The starting design is a 71-residue helical minibinder set against cyclic pyranopterin monophosphate synthase from the Terrabacteria group. All structures and binding outcomes here come from a computational model, and none is measured.

Target sequence: MEDRVHMVDISNKADTEREAVAKGWVRMQPSTLKLLRGGGLPKGDVLATAQVAGIMAAKKVPQLIPLCHPLLLADVKVEFALDEEGGDSVEIIARVRSLGKTGVEMEALTAVAISALTIYDMCKGVDAGMQIGGVRLVRKSGGKSGVVVLE

Starting binder: DELRKKQDKIFDKFMKAVGDSNVPDLAKEGLKRLEKQWKSSPAGSPQAETAFRVLVEFVADDPEVARKVAQ

The two are predicted to dock like this:
Amino acid sequence: MEDRVHMVDISNKADTEREAVAKGWVRMQPSTLKLLRGGGLPKGDVLATAQVAGIMAAKKVPQLIPLCHPLLLADVKVEFALDEEGGDSVEIIARVRSLGKTGVEMEALTAVAISALTIYDMCKGVDAGMQIGGVRLVRKSGGKSGVVVLE
Amino acid sequence: DELRKKQDKIFDKFMKAVGDSNVPDLAKEGLKRLEKQWKSSPAGSPQAETAFRVLVEFVADDPEVARKVAQ
């Protein structure tokens, strides 16, 4: 066994399938949620726009978070769960997968955050008091710890 | 008339390139909803501008799709 101080630092991390799931929410007036569900916002389809923005943002993480290395992402999914009629919340769920040497937690978290900001931006003309919260990692897999479930 | 017709051609070309690419299925689905918005919205409307701008930015940011558009 070679001492770590002696050996040339060749990366000994194998490529593995990495996955991360993050969540967050946007809280709004029930009337705003009704418009969002029905597509009645002035700038158009808020959820489609936020979905695309979140996916694009996941691919831009090294440009946004300087210590994150570029990754080739195998899949990025952003989905929304809207409260039932009369409710006040949109839940954002981002799932990111890659084949690589590092996890994709920041990509998933960033997708949620930018999707939330996009919802905020497109709805702010009708609801100035929206809140974004709960941006958190809920699951990851493929690292040394195997599957980690955080909620 | 002429500007919207040019934009229609660009939009269709970009959507074809997206469809022929390996981008995530949910991105394709989101862009298809924006395509519907584009087609149903008056020229110059905020809805049309939003749909067009998002598609253009998506294509510019994805090297595979950008190459397909250039072909």

The binder lays its second and third helices across a target helix. In the middle, binder residues A27, L31, L34, V54 and F58 cover a nonpolar strip made of target A48, V52, I55 and M56. On one side, binder R33, Q37, Q47 and T50 meet the target loop from P42 to D45. On the other, binder D61 and D62 pair with target K60 and K59, while binder L26 reaches a neighbouring target strand. Each round makes one change to the template, meaning the best design so far.

## Round 1: Q37S

Binder Q37, in helix 2, hydrogen-bonds to the backbone of target K43 and D45 and rests against G44. The predicted interface for Q37S is likely worse than the template's, and the change is dropped. The variant cannot be placed confidently on the target, so its contacts are unknown. Serine is probably too short to span the loop as glutamine does.

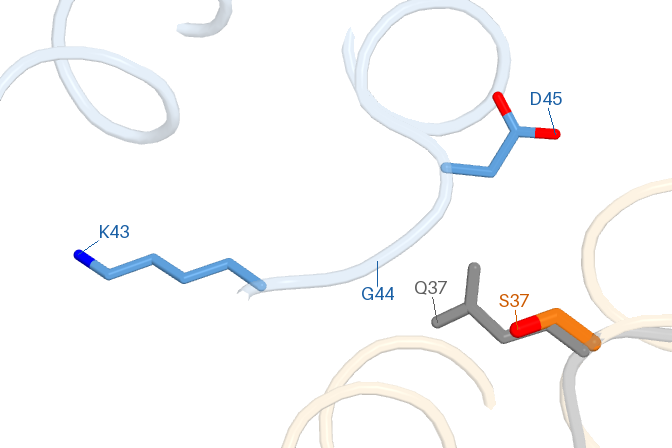
Q37S beside target K43, G44 and D45, with the old side chain gray, the new one orange and the target residues blue. Each close-up shows one of several predicted models, with close polar atoms joined by dashes; a bond that most other predictions lack is treated as absent in the text.

## Round 2: R33H

Binder R33, also in helix 2, forms a salt bridge with target D45 and lies against A48. The computed effect of R33H is a reduction in binding, so arginine stays. No reliable pose emerges. Histidine is shorter and mostly uncharged at neutral pH, which plausibly makes it a poorer partner for the aspartate.

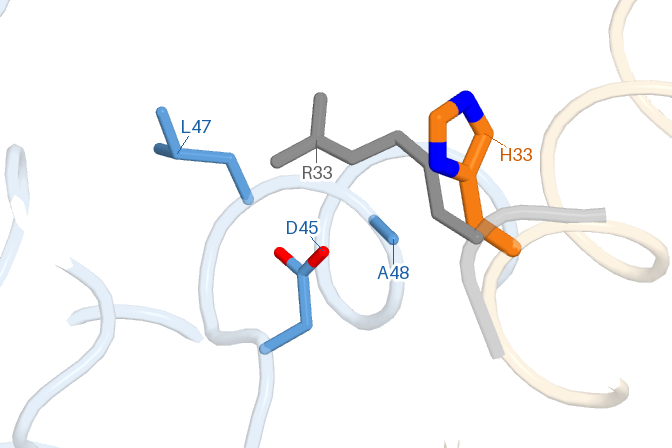
R33H with target D45, L47 and A48.

## Round 3: Q47V

In helix 3, binder Q47 touches target P42 and hydrogen-bonds to its backbone. Following Q47V, the target is expected to be bound less well, and the template stands. The new arrangement is uncertain, but a valine side chain has less reach and no polar group, and either could matter.

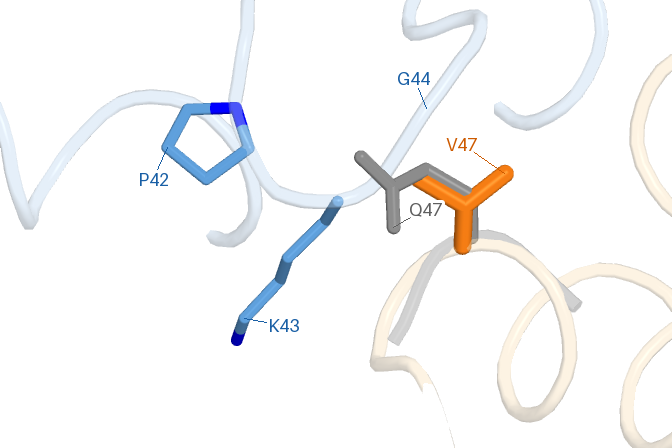
Q47V near target P42, K43 and G44.

## Round 4: L31I

Consider L31I, at a helix 2 leucine that sits against target V52. Relative to the template, predicted affinity is neither raised nor lowered, and leucine is retained. Isoleucine still meets V52, suggesting that a differently branched side chain of the same size can do this job.

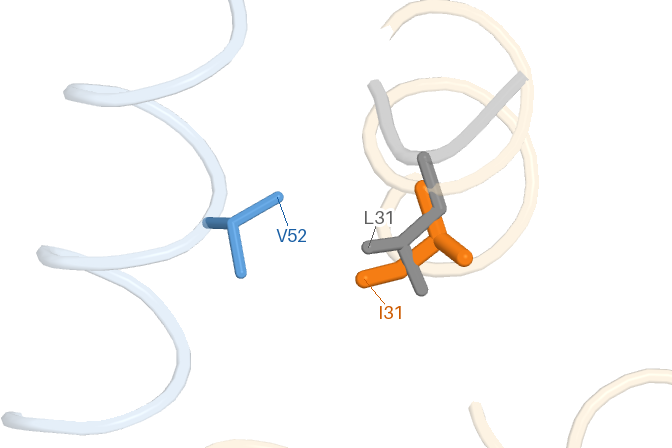
L31I next to target V52.

## Round 5: D61V

Binder D61, at the end of helix 3, contacts target M56 and K60 and makes a salt bridge with the lysine. When evaluated, D61V hurts modelled binding and is set aside. Without a dependable pose, the contacts cannot say why. A nonpolar, beta-branched residue, one that forks next to the backbone, may sit poorly at this helix end.

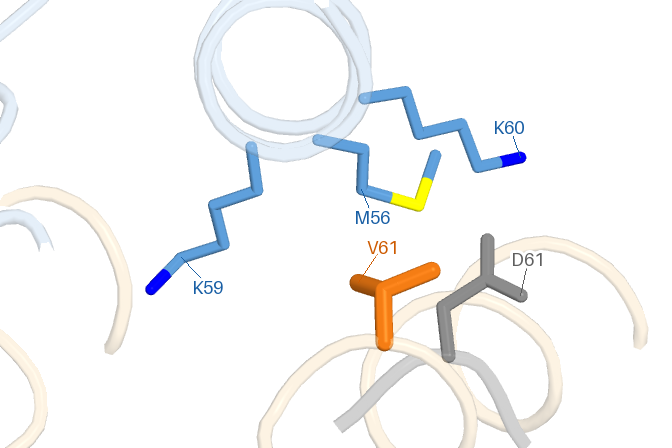
D61V with target M56, K59 and K60.

## Round 6: V54I

Binder V54, in helix 3, presses against target V52. The computed interface for V54I is likely worse than the template's, so valine remains. The variant has no well-defined placement. Isoleucine adds only one carbon, which hints that this spot has little spare room.

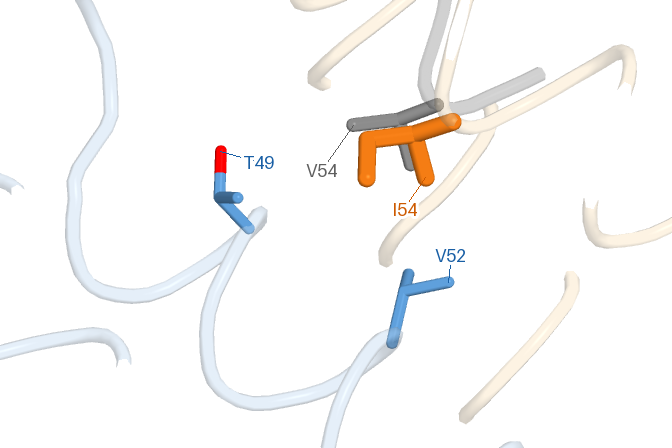
V54I beside target T49 and V52.

## Round 7: D61S

This change replaces the binder aspartate that touches target M56 and pairs with K60. The predicted effect of D61S is about neutral, and the template is unchanged. Serine only grazes those two residues. The salt bridge therefore seems dispensable, and the result for D61V more likely reflects valine itself than the missing charge.

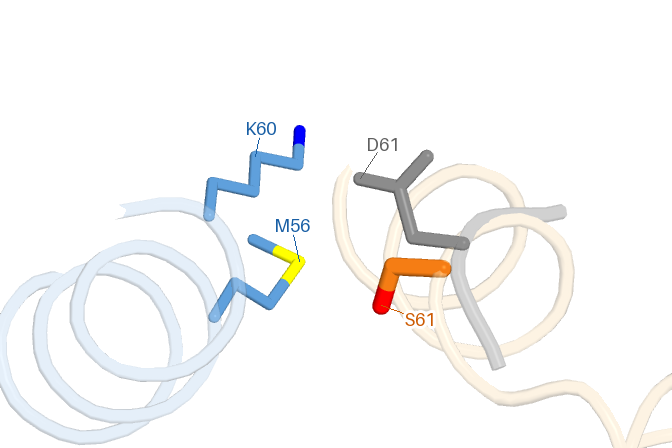
D61S with target M56 and K60.

## Round 8: R33M

Here methionine replaces the binder arginine that pairs with target D45 and covers A48. Following R33M, the target is predicted to be held more weakly, so the change is discarded. Its pose is unresolved. Methionine is long and flexible but uncharged, which suggests that a long nonpolar stem cannot make up for arginine's charged tip.

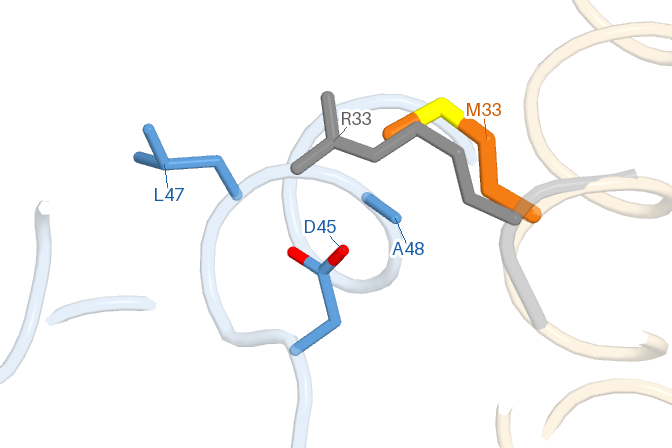
R33M near target D45, L47 and A48.

## Round 9: L31F

Consider L31F, which puts a ring where the binder's leucine meets target V52. Computed affinity is lowered, and leucine stays. There is no trustworthy pose to inspect, but since isoleucine is tolerated, the bulk or rigidity of phenylalanine is the likely problem.

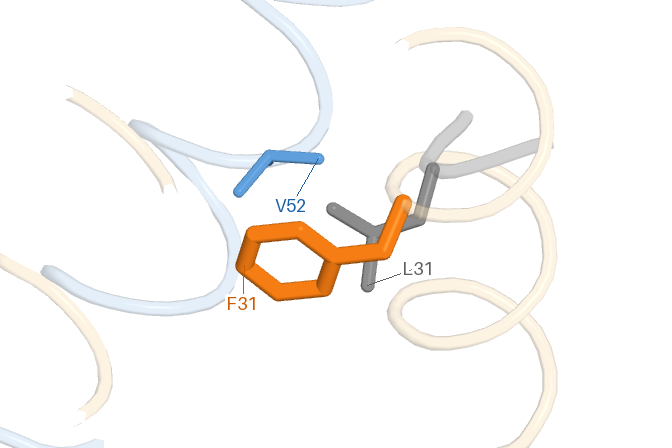
L31F beside target V52.

## Round 10: Q37H

Binder Q37 bridges the backbone of target K43 and D45, passing over G44. On evaluation, Q37H hurts predicted binding and is not kept. The new contacts cannot be read with confidence. Histidine, like serine, can form hydrogen bonds, so the loop probably needs the particular reach and geometry of glutamine's amide.

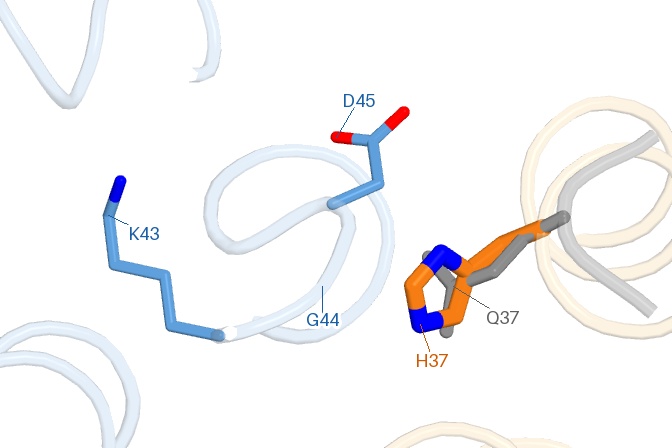
Q37H with target K43, G44 and D45.

## Round 11: Q47I

Isoleucine now replaces the binder glutamine that leans on target P42 and bonds to its backbone. The modelled interface for Q47I is likely worse than the template's, and glutamine stays. No convincing pose is found. Together with Q47V, this suggests that nonpolar, beta-branched side chains suit this position poorly.

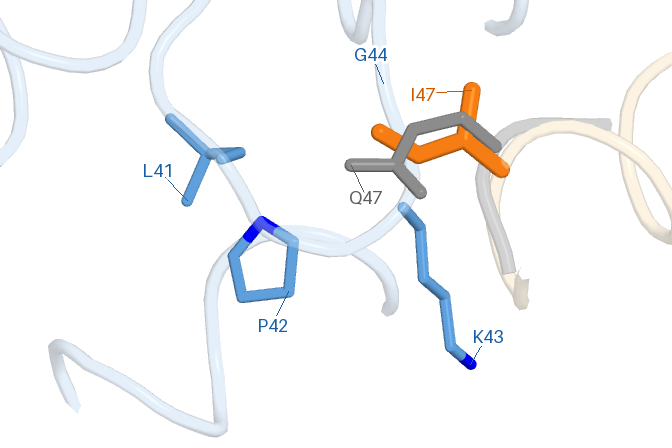
Q47I, laid onto the earlier design's pose, with target L41, P42, K43 and G44.

## Round 12: L26Q

Binder L26, early in helix 2, lies against K77 and E79 on the target strand. The predicted effect of L26Q is a large improvement, and this variant becomes the template.

Glutamine hydrogen-bonds to target Q51 and to the backbone of V78, while resting against Q51 and K77. The likely explanation is that this site offers polar partners that leucine cannot use. An amide can both donate and accept hydrogen bonds, letting one side chain engage the target's helix and strand together.

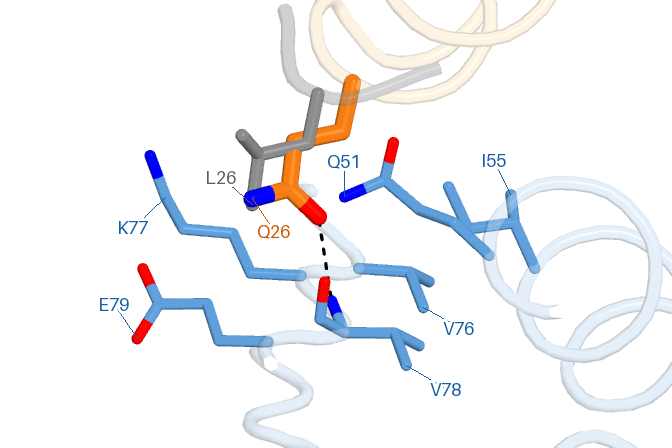
L26Q among target Q51, I55, V76, K77, V78 and E79.

## Round 13: G30A

Binder G30, in helix 2, has a backbone hydrogen bond to target Q51 in the starting design, but in the current template it only brushes A48, Q51 and V52. Following G30A, the target is expected to be bound better, and the template becomes L26Q/G30A.

The added methyl group settles against target A48, and binder Q26 gains packing against V78. Alanine probably fills a small gap, and it may also steady the helix, since it favors that conformation more than glycine does.

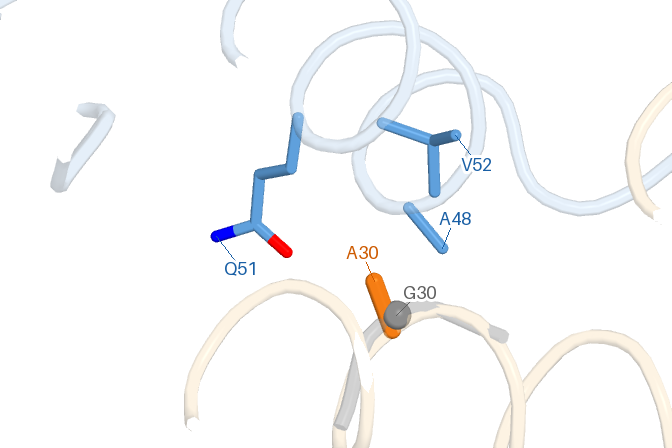
G30A with target A48, Q51 and V52.

## Round 14: D61S

Consider D61S on the L26Q/G30A template, where the aspartate still contacts target M56 and forms its salt bridge with K60. Predicted affinity is essentially unmoved, and the change is not carried forward. Serine again makes only faint contact with either residue, so the salt bridge appears to add little in both backgrounds.

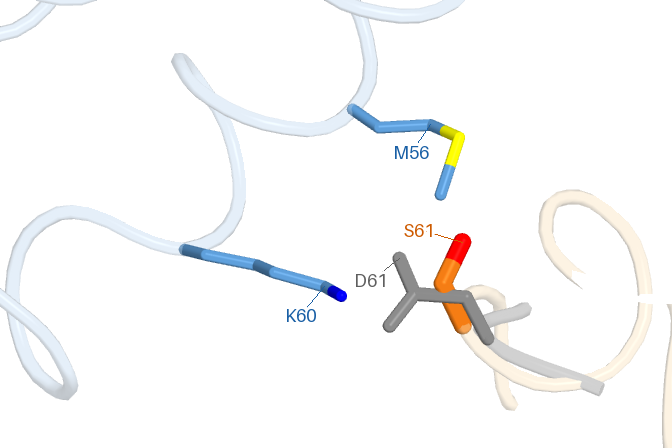
D61S next to target M56 and K60.

## Round 15: A30F

Binder A30 holds its methyl group against target A48. When evaluated, A30F badly hurts computed binding, so alanine remains. The binder has no clear placement. A gap that suits a methyl group is probably far too small for a phenyl ring, which would push the helices apart.

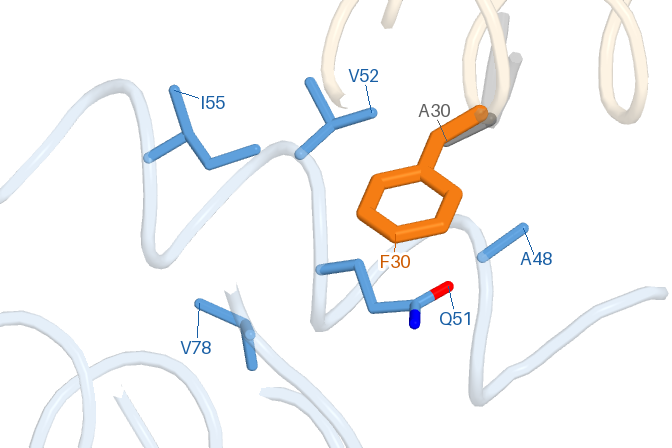
A30F with target A48, Q51, V52, I55 and V78.

## Round 16: V54L

Leucine replaces the binder valine that sits on target V52. The predicted interface for V54L is likely worse than the template's, and valine stays. Leucine touches both T49 and V52, but binder Q26 loses its contact with target I55. As with isoleucine, size is the likely difficulty: a larger residue may gain a local contact while nudging the binder out of position elsewhere.

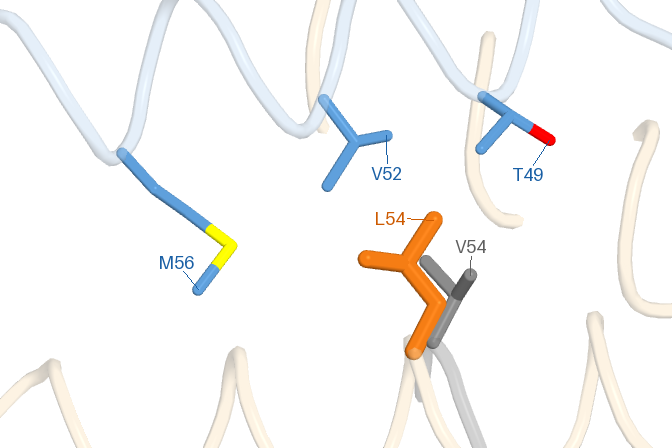
V54L near target T49, V52 and M56.

## Round 17: Q26S

In this template, binder Q26 nestles among target Q51, I55, K77 and V78 and hydrogen-bonds to the V78 backbone. The modelled effect of Q26S is a reduction in binding, so glutamine is kept.

Serine bonds to the backbone of V76 instead and still touches K77. Binder A30 picks up target Q51, while binder P24 loses target I55. Polarity alone seems insufficient, and glutamine's length probably lets it fill the site as well as bond to it.

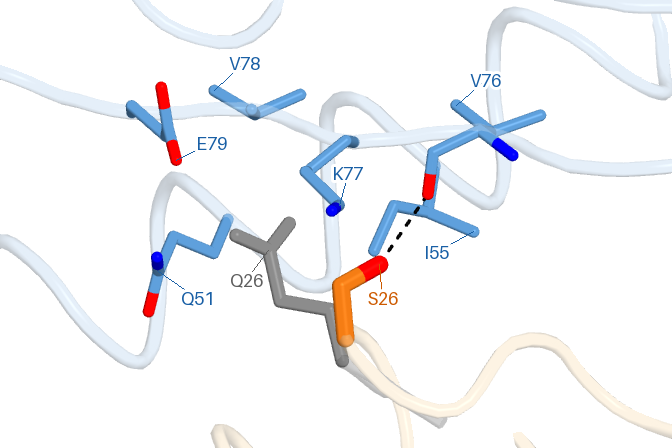
Q26S among target Q51, I55, V76, K77, V78 and E79.

## Round 18: R33Y

Binder R33 still pairs with target D45 and lies over A48. Following R33Y, the target is predicted to be bound far less well, and the change is rejected. Tyrosine hardly engages either residue, and binder Q37 loses its hydrogen bond to the K43 backbone. All three replacements for R33 give up its positive charge, which points to the salt bridge, though the ring may also disturb the neighbouring loop contacts.

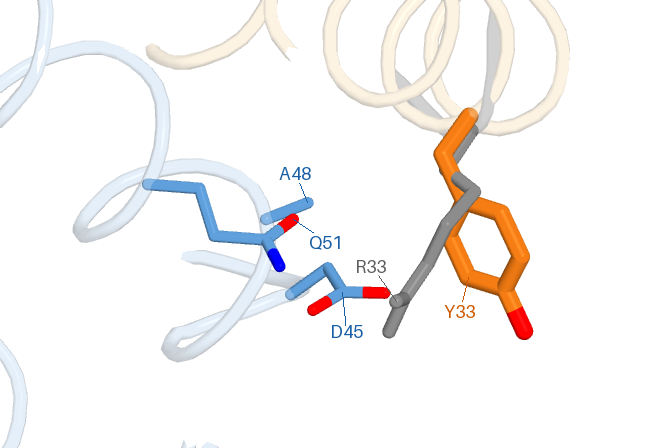
R33Y with target D45, A48 and Q51.

## Round 19: L34Q

Consider L34Q, at a helix 2 leucine that covers target A48. Computed affinity is sharply lowered, and the template stands. Glutamine forms a hydrogen bond to target T49, and binder V54 gains contact with T49 too, but Q37 loses its bond to the K43 backbone. The new bond probably cannot repay that loss and the cost of putting an amide against a nonpolar patch.

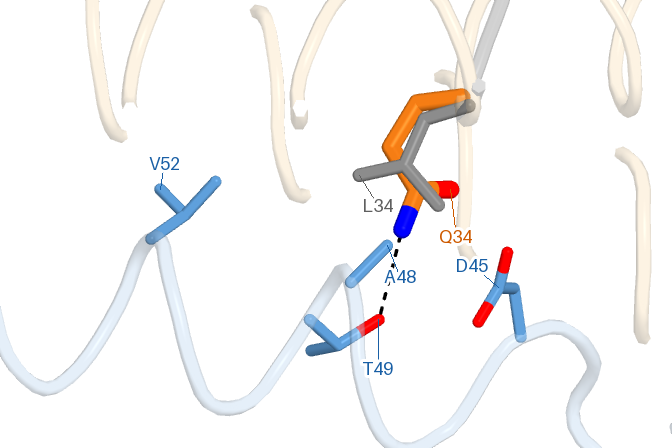
L34Q near target D45, A48, T49 and V52.

## What this target wants

The best design is L26Q/G30A, which has a confidently modelled interface and is predicted to bind far better than the starting design.

Final binder: DELRKKQDKIFDKFMKAVGDSNVPDQAKEALKRLEKQWKSSPAGSPQAETAFRVLVEFVADDPEVARKVAQ

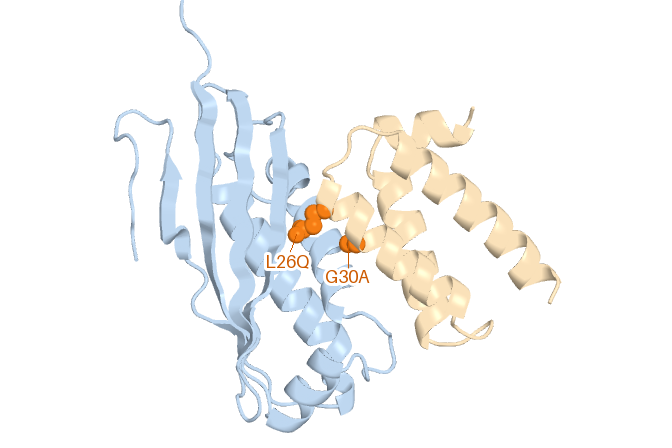
The whole final complex, with the target pale blue, the binder pale orange and the side chains from L26Q/G30A as orange spheres.

The predictions favor a closely fitted nonpolar centre over target A48, V52, I55 and M56. On the binder, that means alanine at 30, leucine or isoleucine at 31, leucine at 34 and valine at 54. They argue against aromatic rings at 30 or 31, even one extra carbon at 54, and a polar amide at 34.

Around that centre, they favor long polar side chains with specific partners. Glutamine at binder position 26 reaches the target strand at V78 and gives the largest predicted gain. Arginine at 33 pairs with target D45, glutamine at 37 holds the backbone of K43 and D45, and glutamine at 47 rests on P42. Every replacement tried for these four residues lowers predicted binding, including those still able to form hydrogen bonds.

Binder position 61 is more forgiving, accepting aspartate or serine but not valine, so a salt bridge in a model is not necessarily an important one. Binder P24, A27 and F58 also cover the nonpolar strip, T50 bonds to the backbone of target K43, and D62 pairs with target K59, but these positions are never varied and their preferences remain untested.